Substitutions in a minibinder against a Desulfovibrio Rrf2 family transcriptional regulator

Target sequence: MKLSARARYAVRLLLVLAEHAEHTDIVNTTTLSAHTGVSVQFIEQIIRPLKQEGMVVSTRGVMGGHALGRDAASITLGDVVRAIEGPIDLIPCCDESVAEECPRHENCPTRPAWLHISRVLEREMDAITLADLLTSPASLPDRHAAPPMGRARSASRHLSLVPRYD

Starting binder sequence: SEESEEERRERLRRKMKEHIRMMLRKTEALMEEYKDDEAAYVQFVLIRNALAKLQRDADIIEVDEMYRRLKRIVDKYNEVVKKLQ

In silico complex, binder last:
């Protein structure tokens, strides 16, 4: 699965707003365009769903602009992806109404797997906040890179050639 | 007095945390009061977000830096409130 350009730029836009929130600054659309590298028209398309979900607030007029609608620690990657792309589902039949139309609904051997993976993906996206990205993008929460502590540490114990106290 | 430098810093940090909590309550009440005034609402949202970030950072940053940020936010808050009166 690949995130759309819209979702990637939406996260980038929100990070610009989050950086300015520390200084209580409204950010006009021209400044957002310069920092995100996308056109004003594209920014307005991204802003609309973000406003609808309360992640952005805006004021009108020549001195108008945009601000983060709630605290950066309360906005997750999952929130942004859902606002821009819709439900975080790997296949259409993760939606129950679509699944009910399928002749193999009751006996599908693969749907339970794709549904499970979709929920794991969603859970991981919801674990990463804008605040996490601001502090250090290279130091994101490592919930997947570490092997399970028991297995990895157990494997290390099994592979150790030096006696270990357990 | 015999208060250590560390004890003084912790006392000041505690007092600023209490001030942040009070300012959050006040700001959130004003956000609700001015919900239909677009310009005022956005200003209080900005202030609320800055207070929330300072609250998260309160145990990480130096006391002098915490004070500078809190003062800037409070000055902005007072500026906005004064314009609405």
């Amino acid at each position: 699965m690949k995130l759309s350009a819209r979702a990637r730029y939406a996260v980038r836009l929100l990070l610009v707003l989050a950086e300015h929130a520390e200084h209580t600054d409204i950010v006009n659309t021209t400044t957002l365009s310069a920092h995100t590298g996308v056109s004003v028209q594209f920014i307005e398309q991204i802003i609309r769903p973000l406003k609808q979900e309360g992640m952005v607030v805006s004021t009108r007029g020549v001195m108008g602009g945009h601000a983060l609608g709630r605290d950066a620690a309360s906005i997750t990657l999952g929130d942004v992806v859902r606002a821009i792309e819709g439900p975080i589902d790997l296949i259409p039949c993760c939606d129950e109404s679509v699944a009910e139309e399928c002749p193999r609904h009751e006996n599908c051997p693969t749907r339970p797997a794709w549904l499970h993976i979709s929920r794991v993906l969603e859970r991981e996206m919801d674990a990463i906040t804008l605040a996490d990205l601001l502090t250090s993008p290279a130091s994101l929460p490592d919930r997947h890179a570490a092997p399970p502590m028991g297995r990895a540490r157990s494997a290390s114990r099994h592979l150790s050639l030096v006696p270990r106290y357990d | 007095s015999e208060e250590s430098e560390e004890e003084r810093r912790e006392r000041l940090r505690r007092k600023m945390k209490e001030h942040i909590r009070m300012m959050l309550r006040k700001t959130e009440a004003l956000m609700e009061e001015y919900k239909d005034d677009e310009a005022a609402y956005v200003q209080f949202v900005l202030i609320r977000n800055a207070l929330a970030k300072l609250q998260r950072d309160a145990d990480i940053i130096e006391v002098d830096e915490m004070y500078r940020r809190l003062k800037r936010i409070v000055d902005k808050y007072n500026e906005v409130v004064k314009k609405l009166q």

All structures and binding effects here are computed predictions, not experimental findings.

How would binding shift if the starting binder, the initial reference, took on R9K, D64E and E65R? It is predicted to strengthen. On the third helix, E65 has no steady contact, whereas R65 forms a salt bridge with target E22. That charge pairing plausibly helps, though it is not tested alone. Positions 9 and 64 stay unengaged, and binder E38 loses its hydrogen bond to target R60's backbone. This candidate becomes the reference.

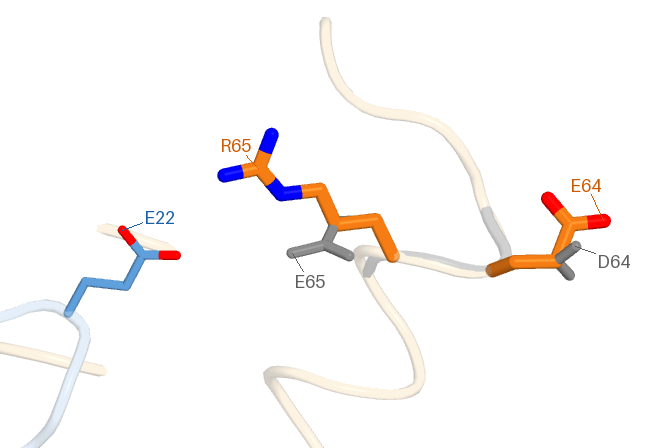
E65R and D64E with target E22, showing old side chains in gray, new ones in orange and target residues in blue. These views use one predicted model apiece and draw its polar contacts as dashes; the text goes by what most predictions agree on, which may be fewer bonds.

Which binds more strongly, the reference or a candidate with T27A, I60M and V74I? Neither; they are predicted to be equivalent, so the reference stays. Position 74 trades packing against target L161 for target S160 and V162, apparently an even exchange. The other positions have no lasting contact.

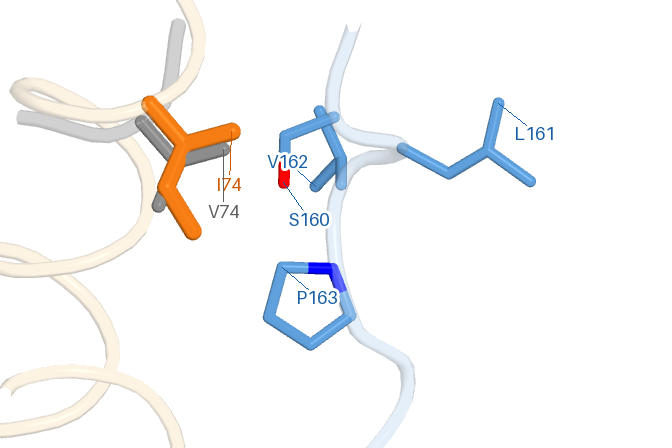
V74I with target S160, L161, V162 and P163.

Is it correct that a candidate with K15Y, E28M and V45W outperforms the reference? No; it is predicted to do far worse and cannot be placed reliably on the target. In the reference, K15 touches target Y165, and V45, on the second helix, fits against target V57 and G69. Tryptophan may be too bulky for that spot.

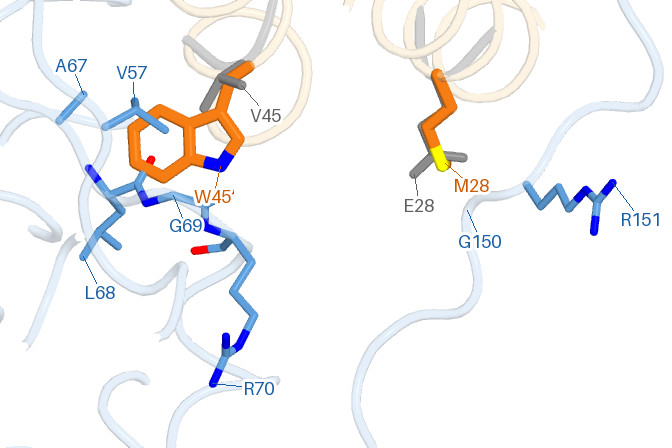
V45W and E28M laid onto the earlier pose, with target residues including V57 and G69.

What is the predicted effect of E28R, Y67Q and N78T? Neutral, so none is kept. Positions 28 and 67 stay unengaged, and T78 gives up only a glancing touch on target S160 and L161. The binder shifts and loses packing against target G69 and A73, at no evident cost.

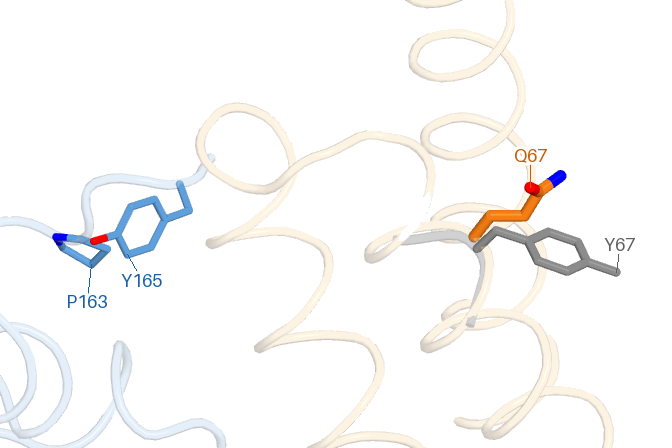
Y67Q with target P163 and Y165.

True or false: with S4T, E38H and V74I, the binder falls behind the reference? False; it is predicted to bind better and becomes the new reference. Where E38 rests against target T59, H38 hydrogen-bonds to the backbone of S58 in the same target strand. The binder shifts, its R48 gains packing against target R70, and position 74 leaves target L161. With T4 and I74 unengaged, histidine is a plausible but unproven contributor.

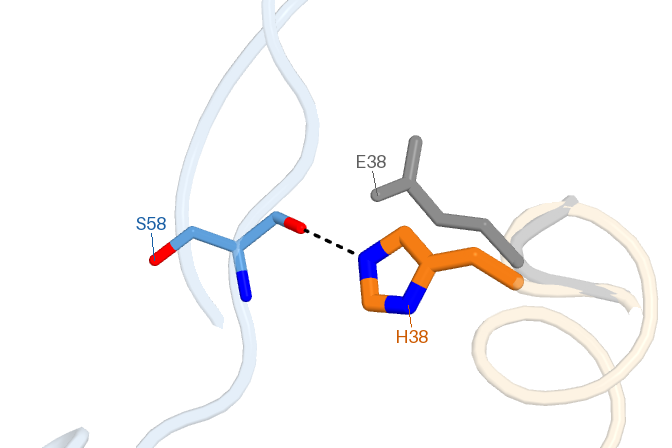
E38H with target S58.

How would binding respond to E6N, K9R and V45A? It is expected to weaken. Positions 6 and 9 stay off the target, but alanine loses valine's packing against target G69, and the binder moves. Together with the tryptophan candidate, this suggests that position 45 needs a medium-sized side chain.

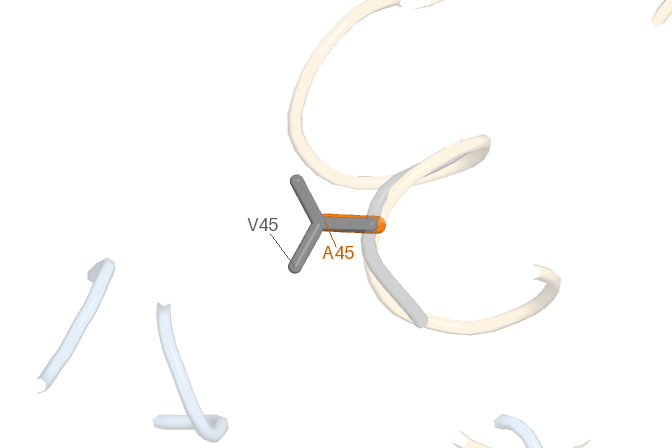
V45A, with no target residue close enough to draw.

How does a candidate with R8L, H38A and R56A rank against the reference? The reference is predicted to bind far more strongly. The alanines remove H38's hydrogen bond to target S58, as well as R56's salt bridge to target D71 and packing against target A131. Those losses probably matter more than R8's faint touch on target L159 and S160.

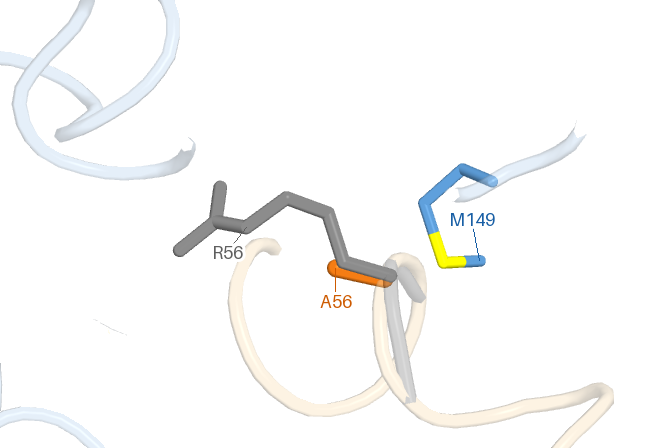
R56A with target M149.

Does a candidate with L12I, R48A and L70E outperform the reference? No; predicted performance is on par, and the reference stays. A48 loses arginine's hydrogen bond to target G69's backbone and packing against target R70. In the shifted pose, I12 lies against target Y165 and D166, and E70 hydrogen-bonds to that tyrosine. These gains at the target's tail may offset the loss.

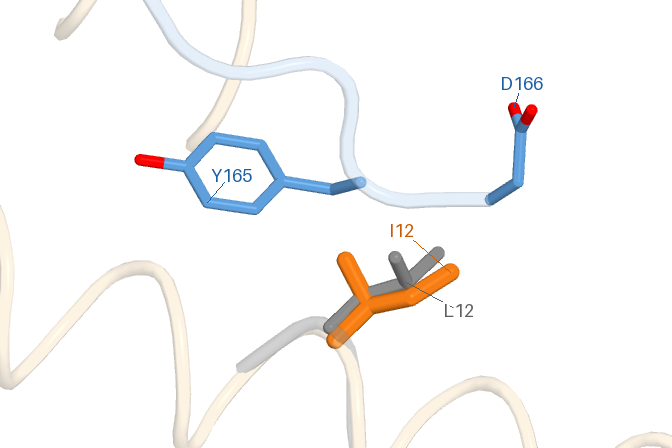
L12I with target Y165 and D166.

What, briefly, is the predicted effect of K9H, A50K and I60Y? Strongly negative. A50, on the second helix, sits against target E22, whereas K50 only grazes target A21 as the binder shifts. Lysine's charge should suit glutamate, so its length is the likelier problem. Positions 9 and 60 remain unengaged.

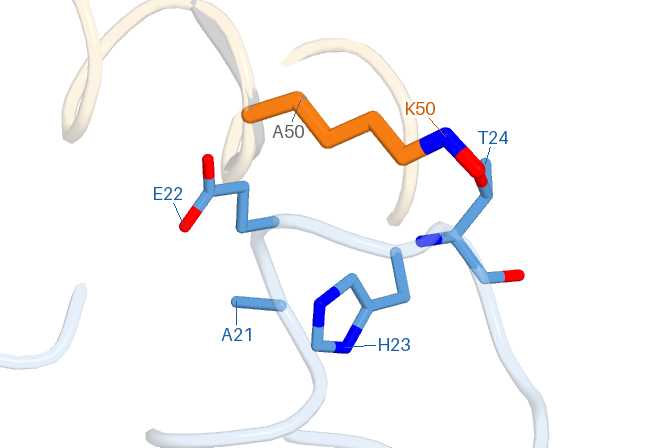
A50K with target A21, E22, H23 and T24.

True or false: with R8L, M16V and A50L, the binder falls behind the reference? True; predicted binding is far weaker, with no dependable bound arrangement. In the reference, R8 only brushes the target and M16 has no steady contact, which points toward leucine crowding target E22 where alanine fits.

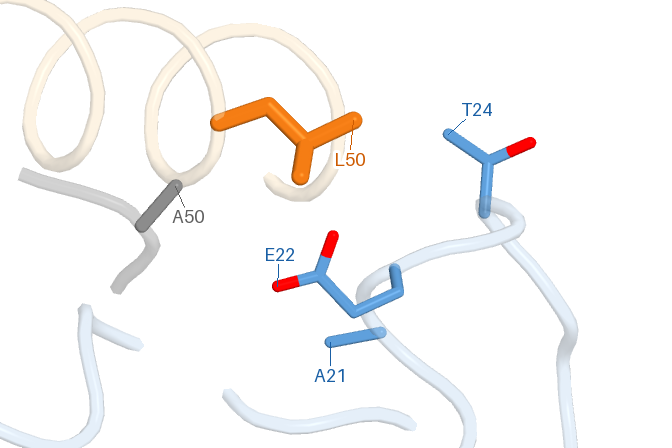
A50L with target A21, E22 and T24.

How would binding shift with E6R, H38N and A50E? It is predicted to weaken greatly, and no reliable pose emerges. E50 would bring both bulk and a like charge toward target E22. Replacing H38 may also cost the hydrogen bond to target S58.

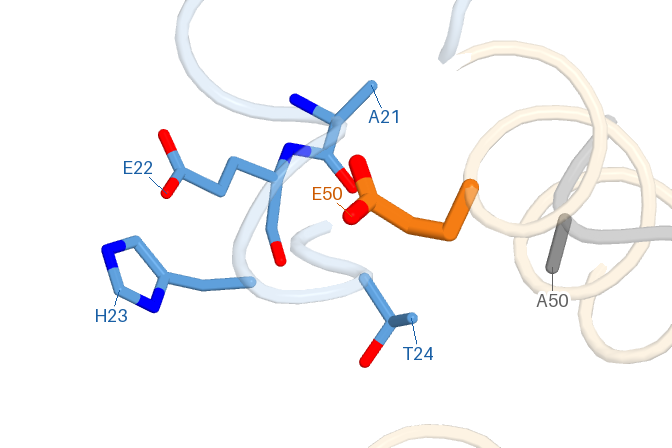
A50E with target A21, E22, H23 and T24.

Which binds more strongly, the reference or a candidate with L46N, D59S and I60V? The reference, by a wide predicted margin. L46 lies across target loop residues T24, D25 and I26. Asparagine hydrogen-bonds to that loop's backbone but loses target I26 as the binder shifts, suggesting that polar bonds cannot replace leucine's nonpolar packing. The other substitutions sit in an unengaged binder loop.

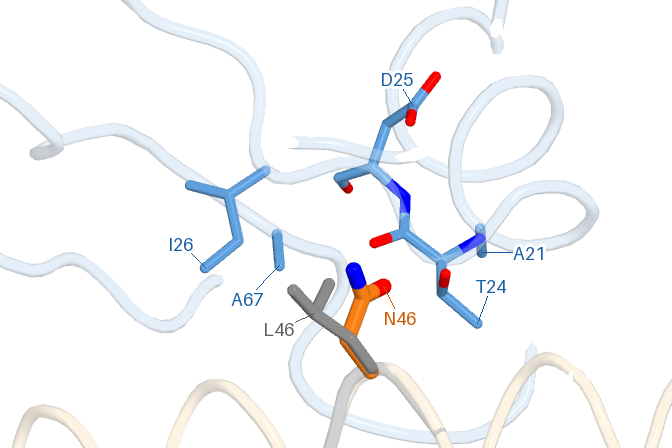
L46N with target residues including T24, D25 and I26.

Is it correct that a candidate with A50E, E62D and R69A outperforms the reference? No; it is predicted to do far worse, and its placement is uncertain. Binder A50 and R69 both contact target E22 in the reference, the arginine through a salt bridge. Removing that positive partner while adding a negative neighbor probably makes the site repulsive.

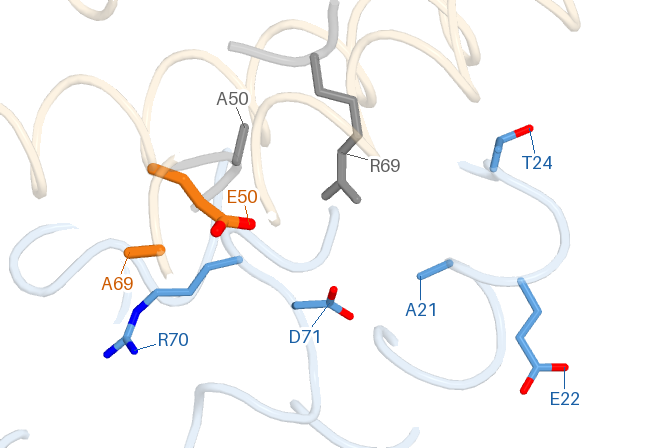
A50E and R69A with target residues including E22, R70 and D71.

What, briefly, is the predicted effect of A52I, R56H and D59L? Strongly negative. I52 keeps alanine's contact with target D71, and position 59 stays unengaged. Histidine, shorter than arginine and mostly neutral, loses the salt bridge to target D71 and packing against target A131, only skimming target T135. That loss may explain the drop.

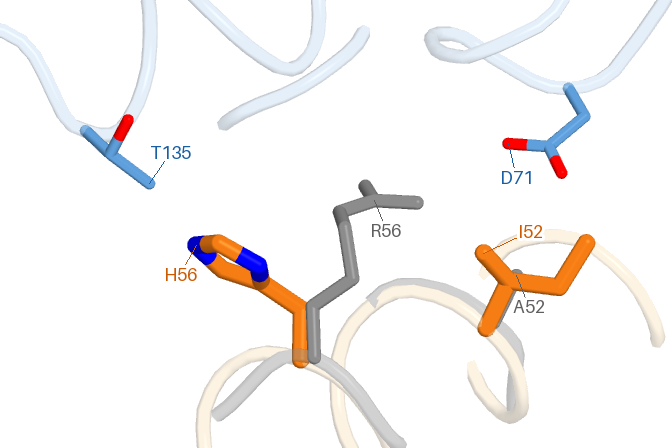
R56H and A52I with target D71 and T135.

True or false: with K15A, T27A and D57E, the binder falls behind the reference? False; it is predicted to bind better and becomes the reference. On the first helix, A15 nestles against target P163, where lysine has no steady contact. A27 is unengaged, and E57 remains near the like charge of target E22, but the shifted binder's K53 gains a salt bridge to that glutamate. Either new contact could contribute.

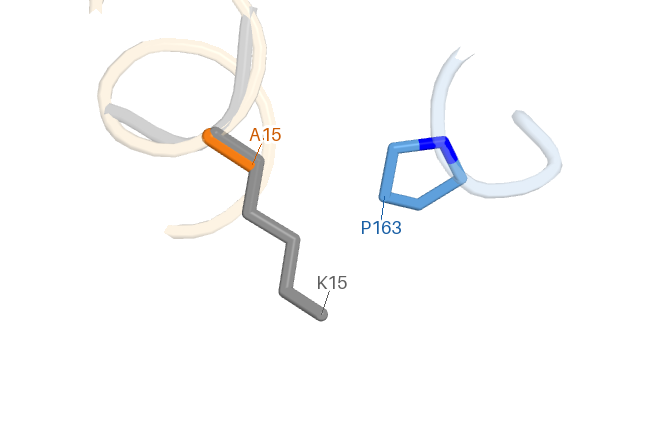
K15A with target P163.

How would binding respond to K26I, I60M and E62N? It is expected to weaken. K26 lies against target L159, while the shorter, branched isoleucine only grazes target S156 and L159. With both loop substitutions unengaged, lost reach is a reasonable explanation.

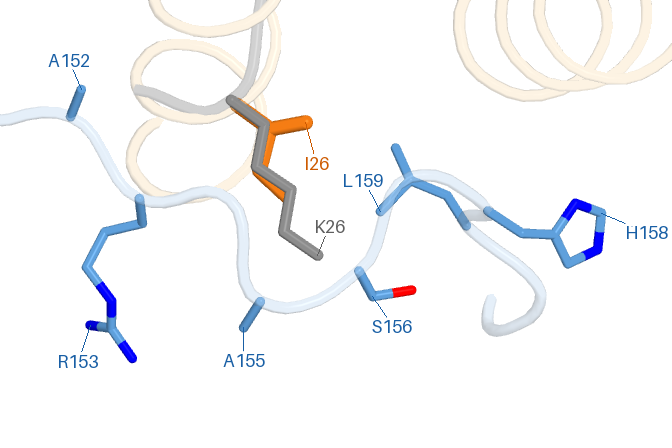
K26I with target residues including S156 and L159.

How does a candidate with Y41D, K53L and R56Y rank against the reference? The reference is predicted to bind far more strongly. D41 loses a light touch on target V57, while L53 and Y56 give up salt bridges to target E22 and D71, respectively. Y56 gains broad packing and hydrogen bonds to target D132 and R143, and binder R72 now pairs with target E22, but these apparently cannot compensate.

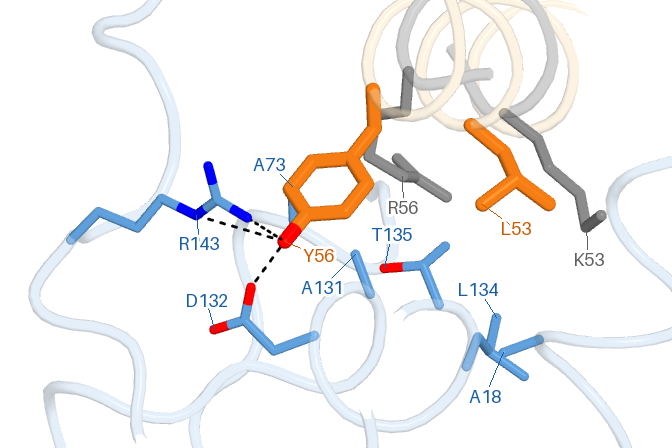
R56Y and K53L with target residues including D132, L134 and R143.

The best design carries S4T, R9K, K15A, T27A, E38H, D57E, D64E, E65R and V74I, and is predicted to bind far better than the start, with a confidently modelled interface.

Final binder sequence: SEETEEERKERLRRAMKEHIRMMLRKAEALMEEYKDDHAAYVQFVLIRNALAKLQREADIIEVERMYRRLKRIIDKYNEVVKKLQ

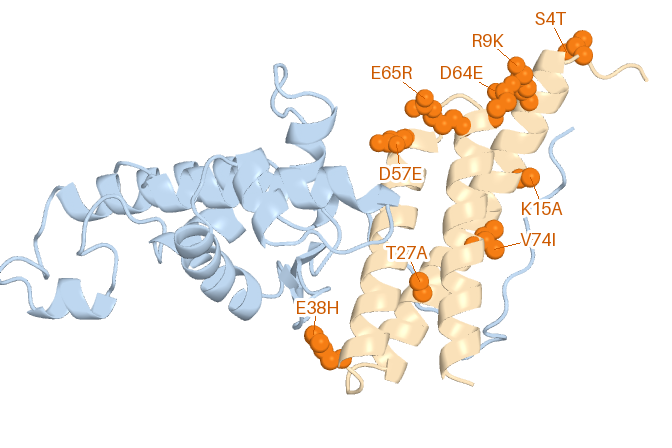
The final complex, with the target pale blue, the binder pale orange and side chains that differ from the start as orange spheres.

What does this target want from a binder? The predictions favor a second helix with closely fitted nonpolar side chains: V42 against target V57 and T59, V45 against target G69, L46 across target T24 to I26, and a small A50 against target E22. Around these, H38 and N49 hydrogen-bond to the target's backbone, while positive side chains meet its acids: K53 and third-helix R69 at target E22, and R56 at target D71. The first and third helices hold the target's tail through residues including A15, K26, Y67 and Y77.

The predictions disfavor enlarging position 50, making 45 tiny or very bulky, making 46 polar, or replacing R56, while R48 seems more dispensable. Because the substitutions come in groups, each preference remains an inference.